Tuning a minibinder against the copper chaperone PCu(A)C

The target was PCu(A)C, a copper chaperone from Pseudonocardia, and the sequence used may be just one domain of it.

Target sequence: MTGSLTGCGAGQLAQTSEQQSAVSGASGDVGPGIALRDVKFPYPADPTGRYPVRSAVAVLAVIINHGSHADELVAVTSPYADPAQMVGTTQIPPDRNLVCGPDPAQPASPLIVGSVRVVLVTNTVLRAGLDTPVTFRFRQAGEVTLLVPMAA

Starting binder, 77 residues: GEIERILKKFEKEVGKSKIKELTKEEAEKIMNGNLTRLAKSKLKDGLSEEIYADDNGYYYLFQQLAEDLWELMKIKQ

The target's site combined strand residues, including R37, D38, V62, I64 and D95 to N97, with loops carrying H66 and A108 to I112. It offered nonpolar side chains interspersed with polar and charged ones. All structures and binding effects described here were predicted by computer, and none was measured in a laboratory. A script chose the binder mutations, and each mutant was compared with the baseline, the best design up to that point.

1. L69M was predicted to destabilize the complex severely. The leucine, in the binder's fifth strand, had rested against target R37 and V62. With methionine, no reliable binding arrangement emerged, so its contacts were unknown. A compact, branched side chain may have suited this spot better than a longer, flexible one.

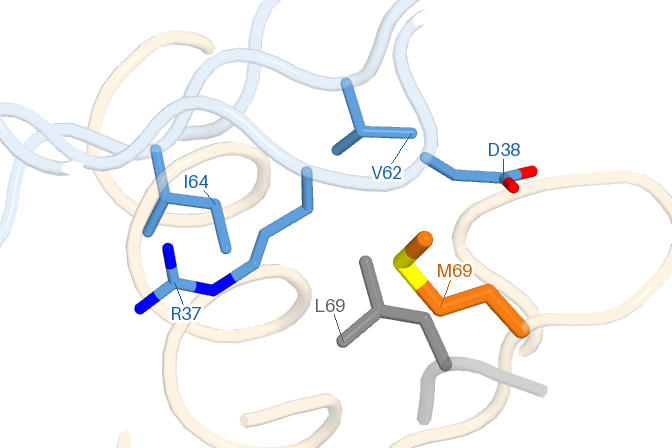
L69M laid onto the earlier design's pose near target R37, D38, V62 and I64, with the old side chain gray, the new one orange and target residues blue. Each close-up shows one of several predicted models, with close polar atoms joined by dashes; the text follows the consensus of the predictions, so the two can differ.

2. K44P+Q63E+M73K was predicted to stabilize the complex and became the baseline. In the second strand, the proline leaned on target P107, where the lysine had only grazed A105. In the fourth, E63 kept the hydrogen bond to target S109 and traded contact with I112 for L111. In the fifth, K73 met target L111 more fully than methionine had. The gain came despite a lost hydrogen bond from binder E49 to target S109, and no single mutation could be credited.

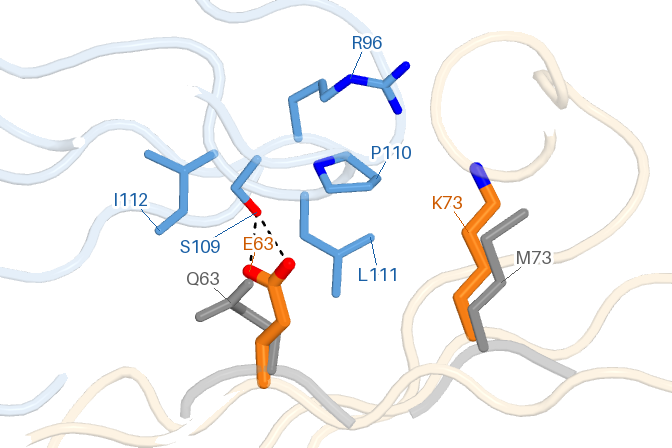
Q63E and M73K beside target R96 and S109 to I112.

3. For S48A, the prediction was a much less stable complex. Neither side chain at this third-strand position touched the target consistently. Binder I19 lost contact with target L111, while binder P44 reached target A108. Any effect was probably indirect, perhaps through the serine hydroxyl's role within the binder.

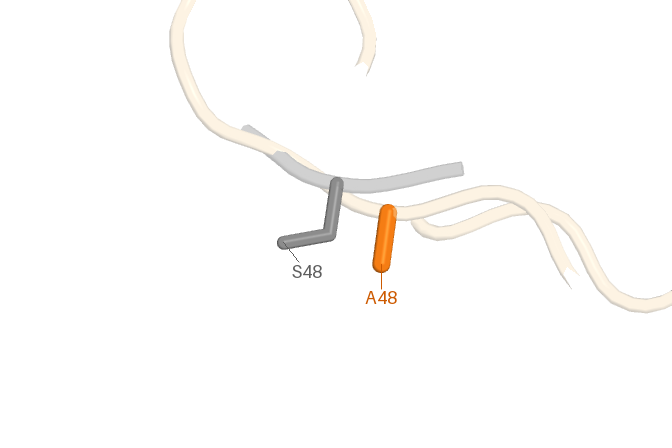
S48A, with no target residue close enough to draw.

4. E11R, in the second helix, was predicted to stabilize the complex and was carried forward. Like the glutamate, the arginine made a backbone hydrogen bond to target R96 and lay against P110. These unchanged contacts did not explain the improvement.

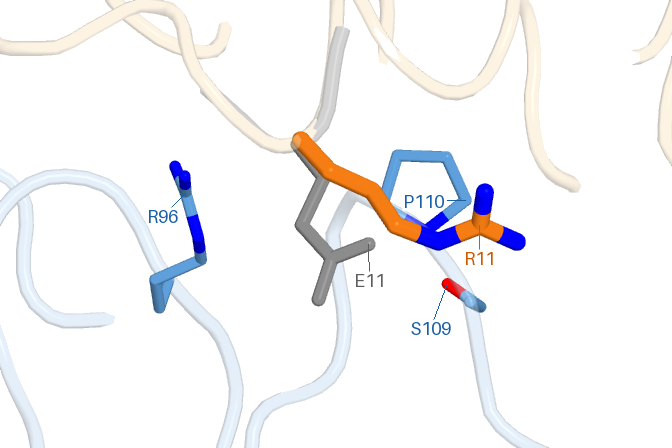
E11R near target R96, S109 and P110.

5. With D45F, the complex was predicted to lose stability. The aspartate, in a binder loop, had no lasting contact with the target, whereas the phenylalanine lay against target D103. An aromatic ring beside a carboxylate may have been poor compensation for removing a water-friendly loop residue.

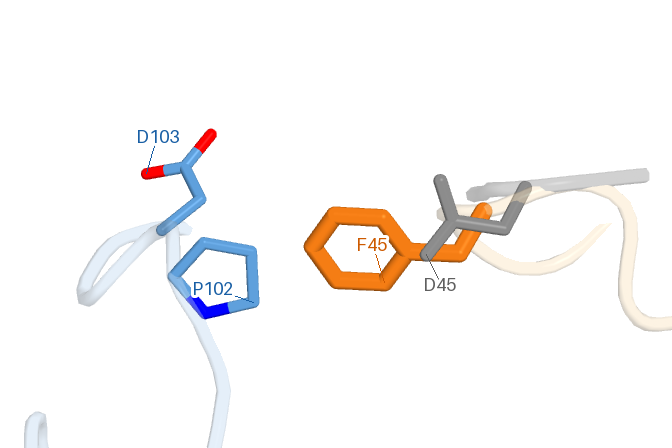
D45F near target P102 and D103.

6. S48A, now made on the baseline containing R11, was predicted to destabilize the complex sharply. Position 48 again stayed clear of the target, and binder I19 again lost target L111. The repetition suggested that the serine mattered indirectly, though the contacts did not reveal how.

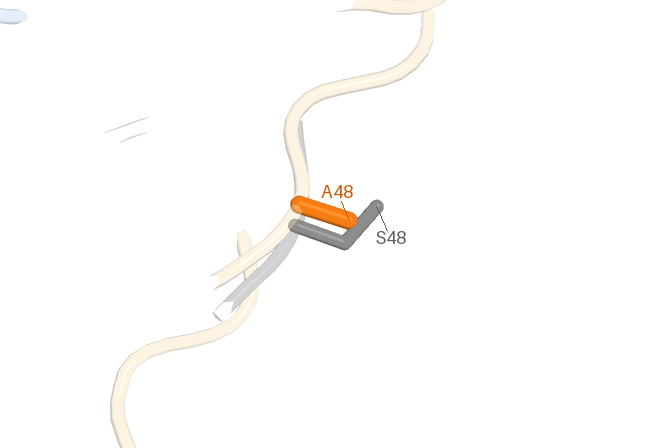
S48A, with no target residue within drawing range.

7. K18T+I19T+L65M brought a large predicted destabilization. In the loop after the second helix, I19 had nestled among target H66, D95, R96 and L111. Threonine formed hydrogen bonds to H66 and D95 but gave up that packing. Binder position 18 only skimmed the target before and after, and M65, in the fourth strand, kept leucine's contacts with target V62, N97 and I112. Lost nonpolar contact at 19 was a plausible cause, but was not isolated.

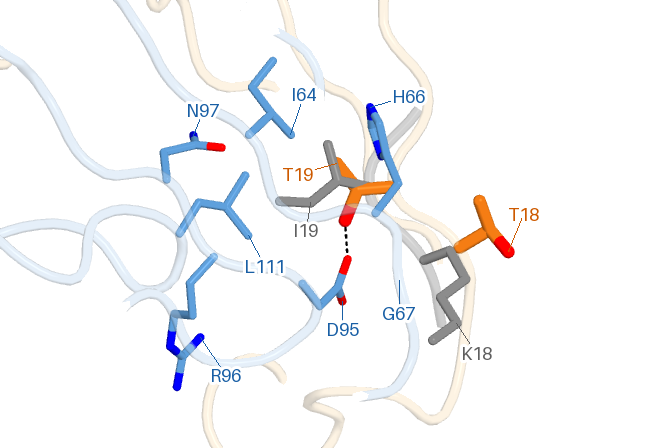
I19T and K18T with target residues including H66, D95, R96 and L111.

8. L47S was predicted to make the complex less stable. Neither residue at this third-strand position engaged the target consistently, and the only new contact, between binder E63 and target S109, did not account for the loss. The leucine may have supported the binder's own fold.

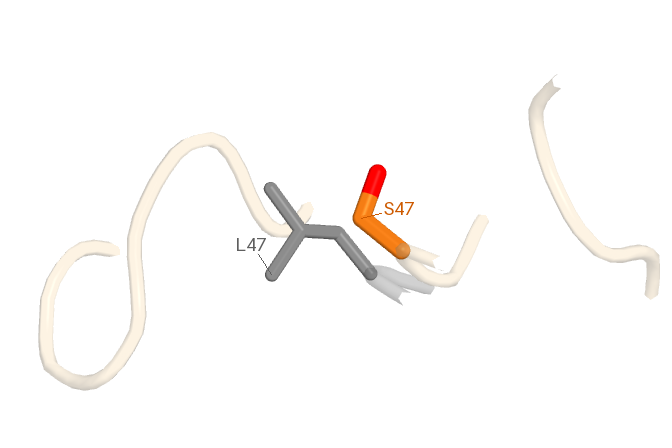
L47S, with no target residue near enough to show.

9. S17D was predicted to destabilize the complex greatly, and the mutant could not be placed on the target with confidence. The serine had sat in a binder loop, just brushing target D95. Putting another carboxylate there could have caused repulsion.

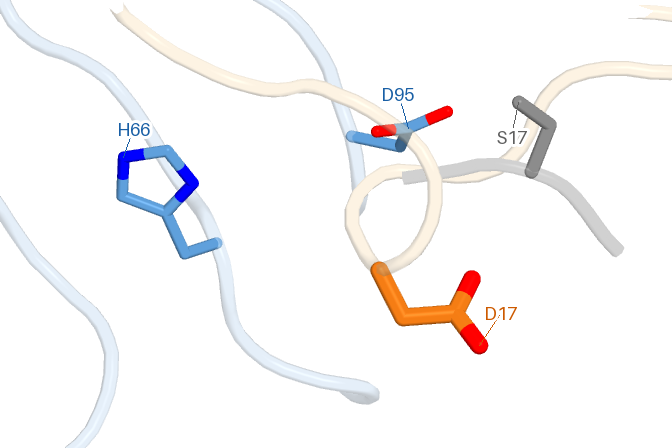
S17D laid onto the earlier design's pose near target H66 and D95.

10. I19V lowered the predicted stability of the complex. Valine kept the backbone hydrogen bond to target D95 and still touched D95 and L111, but lost H66 and R96. New contacts elsewhere, including a hydrogen bond from binder K18 to the backbone of target G67, did not compensate. This lone mutation suggested that isoleucine's extra carbon helped it fill the site.

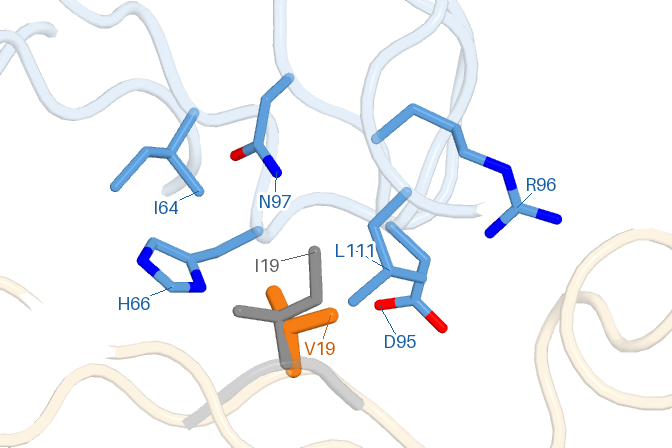
I19V among target I64, H66, D95, R96, N97 and L111.

11. Together, D45F+S48A were predicted to destabilize the complex. The phenylalanine now lay against target P102, where the aspartate had made no regular contact, and position 48 remained away from the target. The loss was smaller than with S48A alone, so the effects did not simply add.

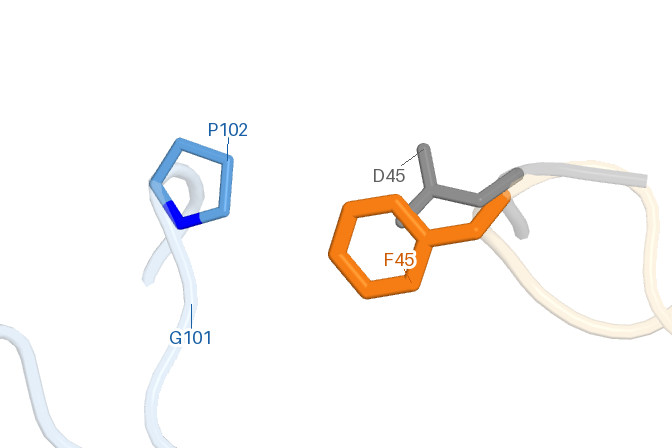
D45F near target G101 and P102, with the old binder laid onto the new pose.

12. S17D+S48A+L61V gave a far less stable predicted complex. In the fourth strand, L61 had covered target P110 and L111, and the shorter valine held neither. Binder D17 only grazed target D95, A48 stayed out of contact, and binder L65 lost target V62. Since S17D and S48A had each been costly alone, the valine's share was unclear.

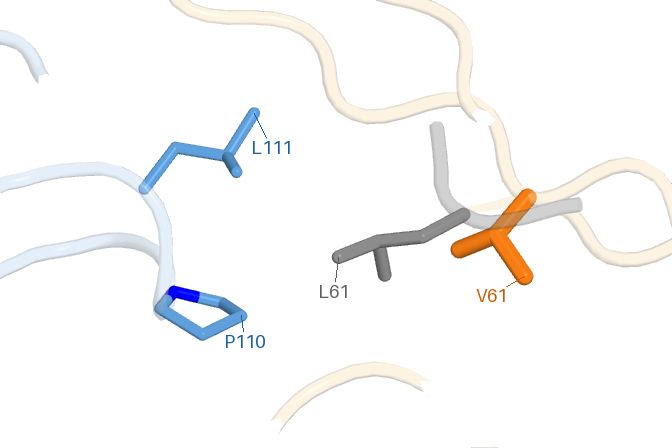
L61V beside target P110 and L111.

13. The prediction for E13Q, in the second helix, was destabilization of the complex. The glutamate had sat near the like-charged target D95 and made a backbone hydrogen bond to R96. Glutamine removed the charge but kept no regular target contact, and binder I19 lost its backbone hydrogen bond to D95. A local shift may have outweighed any relief from repulsion.

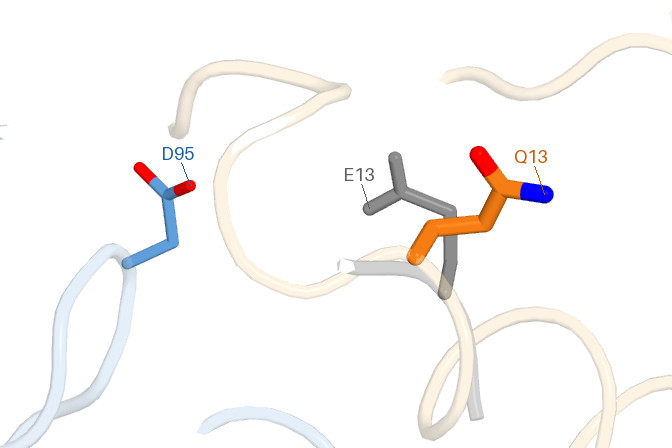
E13Q near target D95.

14. F10Y+E63V was predicted to stabilize the complex and became the baseline. Valine gave up the hydrogen bond to target S109 and instead fitted against S109, L111 and I112, plausibly suiting these leucine and isoleucine neighbors better than a carboxylate. In the loop after the first helix, Y10 lost phenylalanine's contact with target P110, and binder L7 and R11 also left it. Meanwhile, binder K18 gained a salt bridge to target D95. Neither mutation was tested alone.

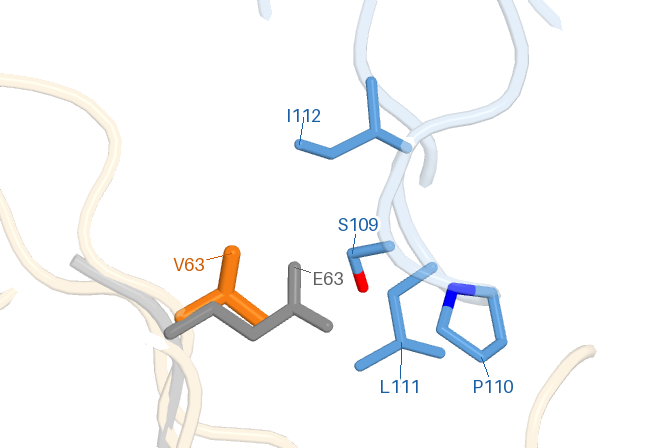
E63V beside target S109, P110, L111 and I112.

15. E71Q+K73M, both in the fifth strand, raised the predicted stability of the complex and were kept. Glutamine preserved the hydrogen bond to target N97 without a charge. Methionine, the original residue at 73, retained target L111 and lost lysine's contacts with D95, but also removed a positive charge near target R96. That relief may have helped, although the contributions could not be separated.

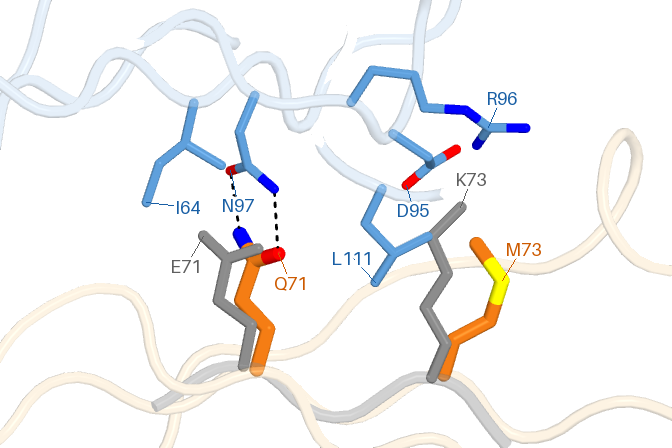
K73M and E71Q near target I64, D95, R96, N97 and L111.

16. L7M+I19H was predicted to destabilize the complex substantially. In the first helix, methionine settled against target P110, which leucine had only brushed. Histidine hydrogen-bonded to the backbone of target D95 and touched L111, but lost isoleucine's contact with H66. This fitted a preference for isoleucine at 19, without clearing L7M.

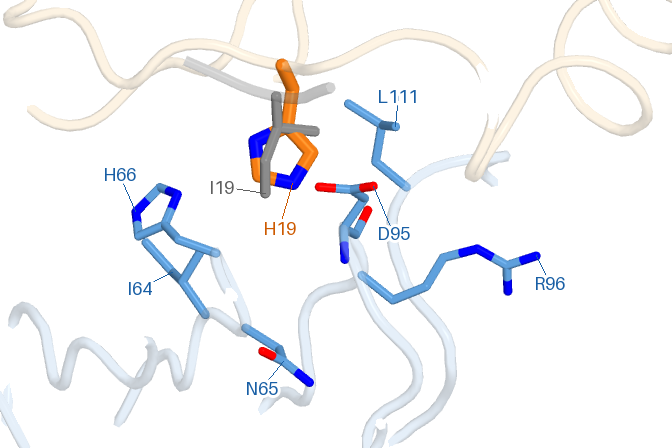
I19H with target residues including H66, D95, R96 and L111.

17. With S17N+E49F+L61Y, the predicted stability of the complex fell steeply. In the third strand, E49 had regained its hydrogen bond to target S109, which a phenylalanine side chain could not supply. Binder L61 had rested on target L111. Neither new aromatic residue engaged the target consistently, while N17, like serine, merely grazed target D95. The lost contacts offered a likely explanation, but no mutation was singled out.

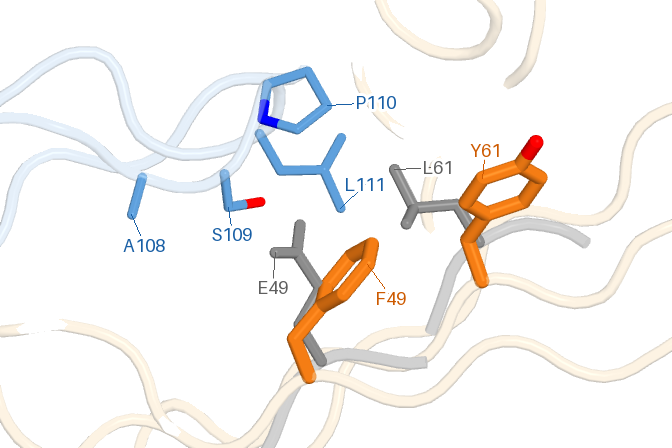
L61Y and E49F near target A108 to L111.

18. G15L+Q71L was predicted to destabilize the complex heavily. Leucine at 71 exchanged the hydrogen bond to target N97 for contact with L111. In the second helix, L15 hardly reached target R96, much like the glycine. Either the missing hydrogen bond or added bulk at a flexible glycine position could have been responsible.

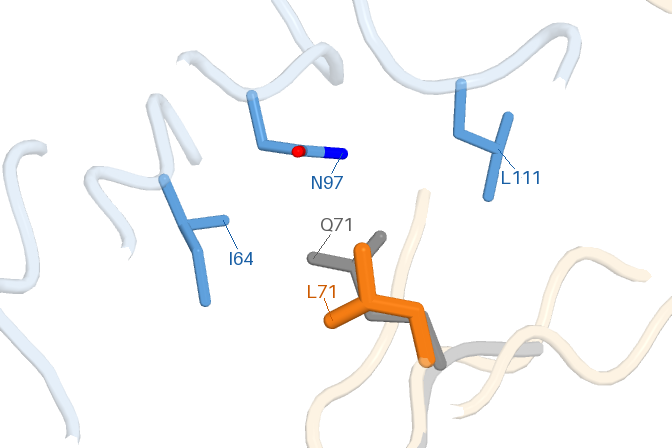
Q71L near target I64, N97 and L111.

The best design was mutant 15, which differed from the start by F10Y+E11R+K44P+Q63V+E71Q. It was predicted to form a much more stable complex, with a confidently modelled interface.

Final binder: GEIERILKKYRKEVGKSKIKELTKEEAEKIMNGNLTRLAKSKLPDGLSEEIYADDNGYYYLFVQLAEDLWQLMKIKQ

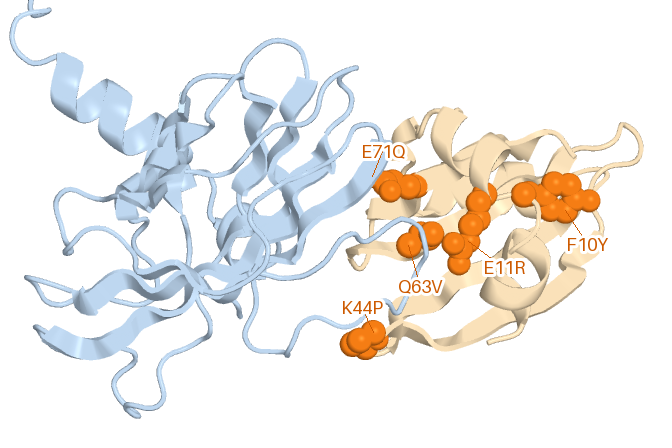
The final complex, with the target pale blue, the binder pale orange and side chains that differ from the start as orange spheres.

The predictions favored a binder that covered the target's nonpolar residues with moderately sized side chains. Binder L61, V63 and M73 gathered around target L111, L65 met V62 and I112, and L69 met R37 and V62. Isoleucine at binder position 19 lay against target H66 and D95 and held the latter through a backbone hydrogen bond.

Around that packing, the favored design supplied matching polar partners: binder K18 for target D95, E21 for R37 and H66, E49 for S109, and Q71 for N97. E21 was never varied, and the preferences at 18, 49, 61, 63, 65, 71 and 73 came only from combined mutations.

The predictions argued most directly against aspartate at binder position 17, shortening I19, methionine at 69, phenylalanine at 45 and glutamine at 13. They also favored keeping binder L47 and S48, which mattered despite making no consistent contact with the target.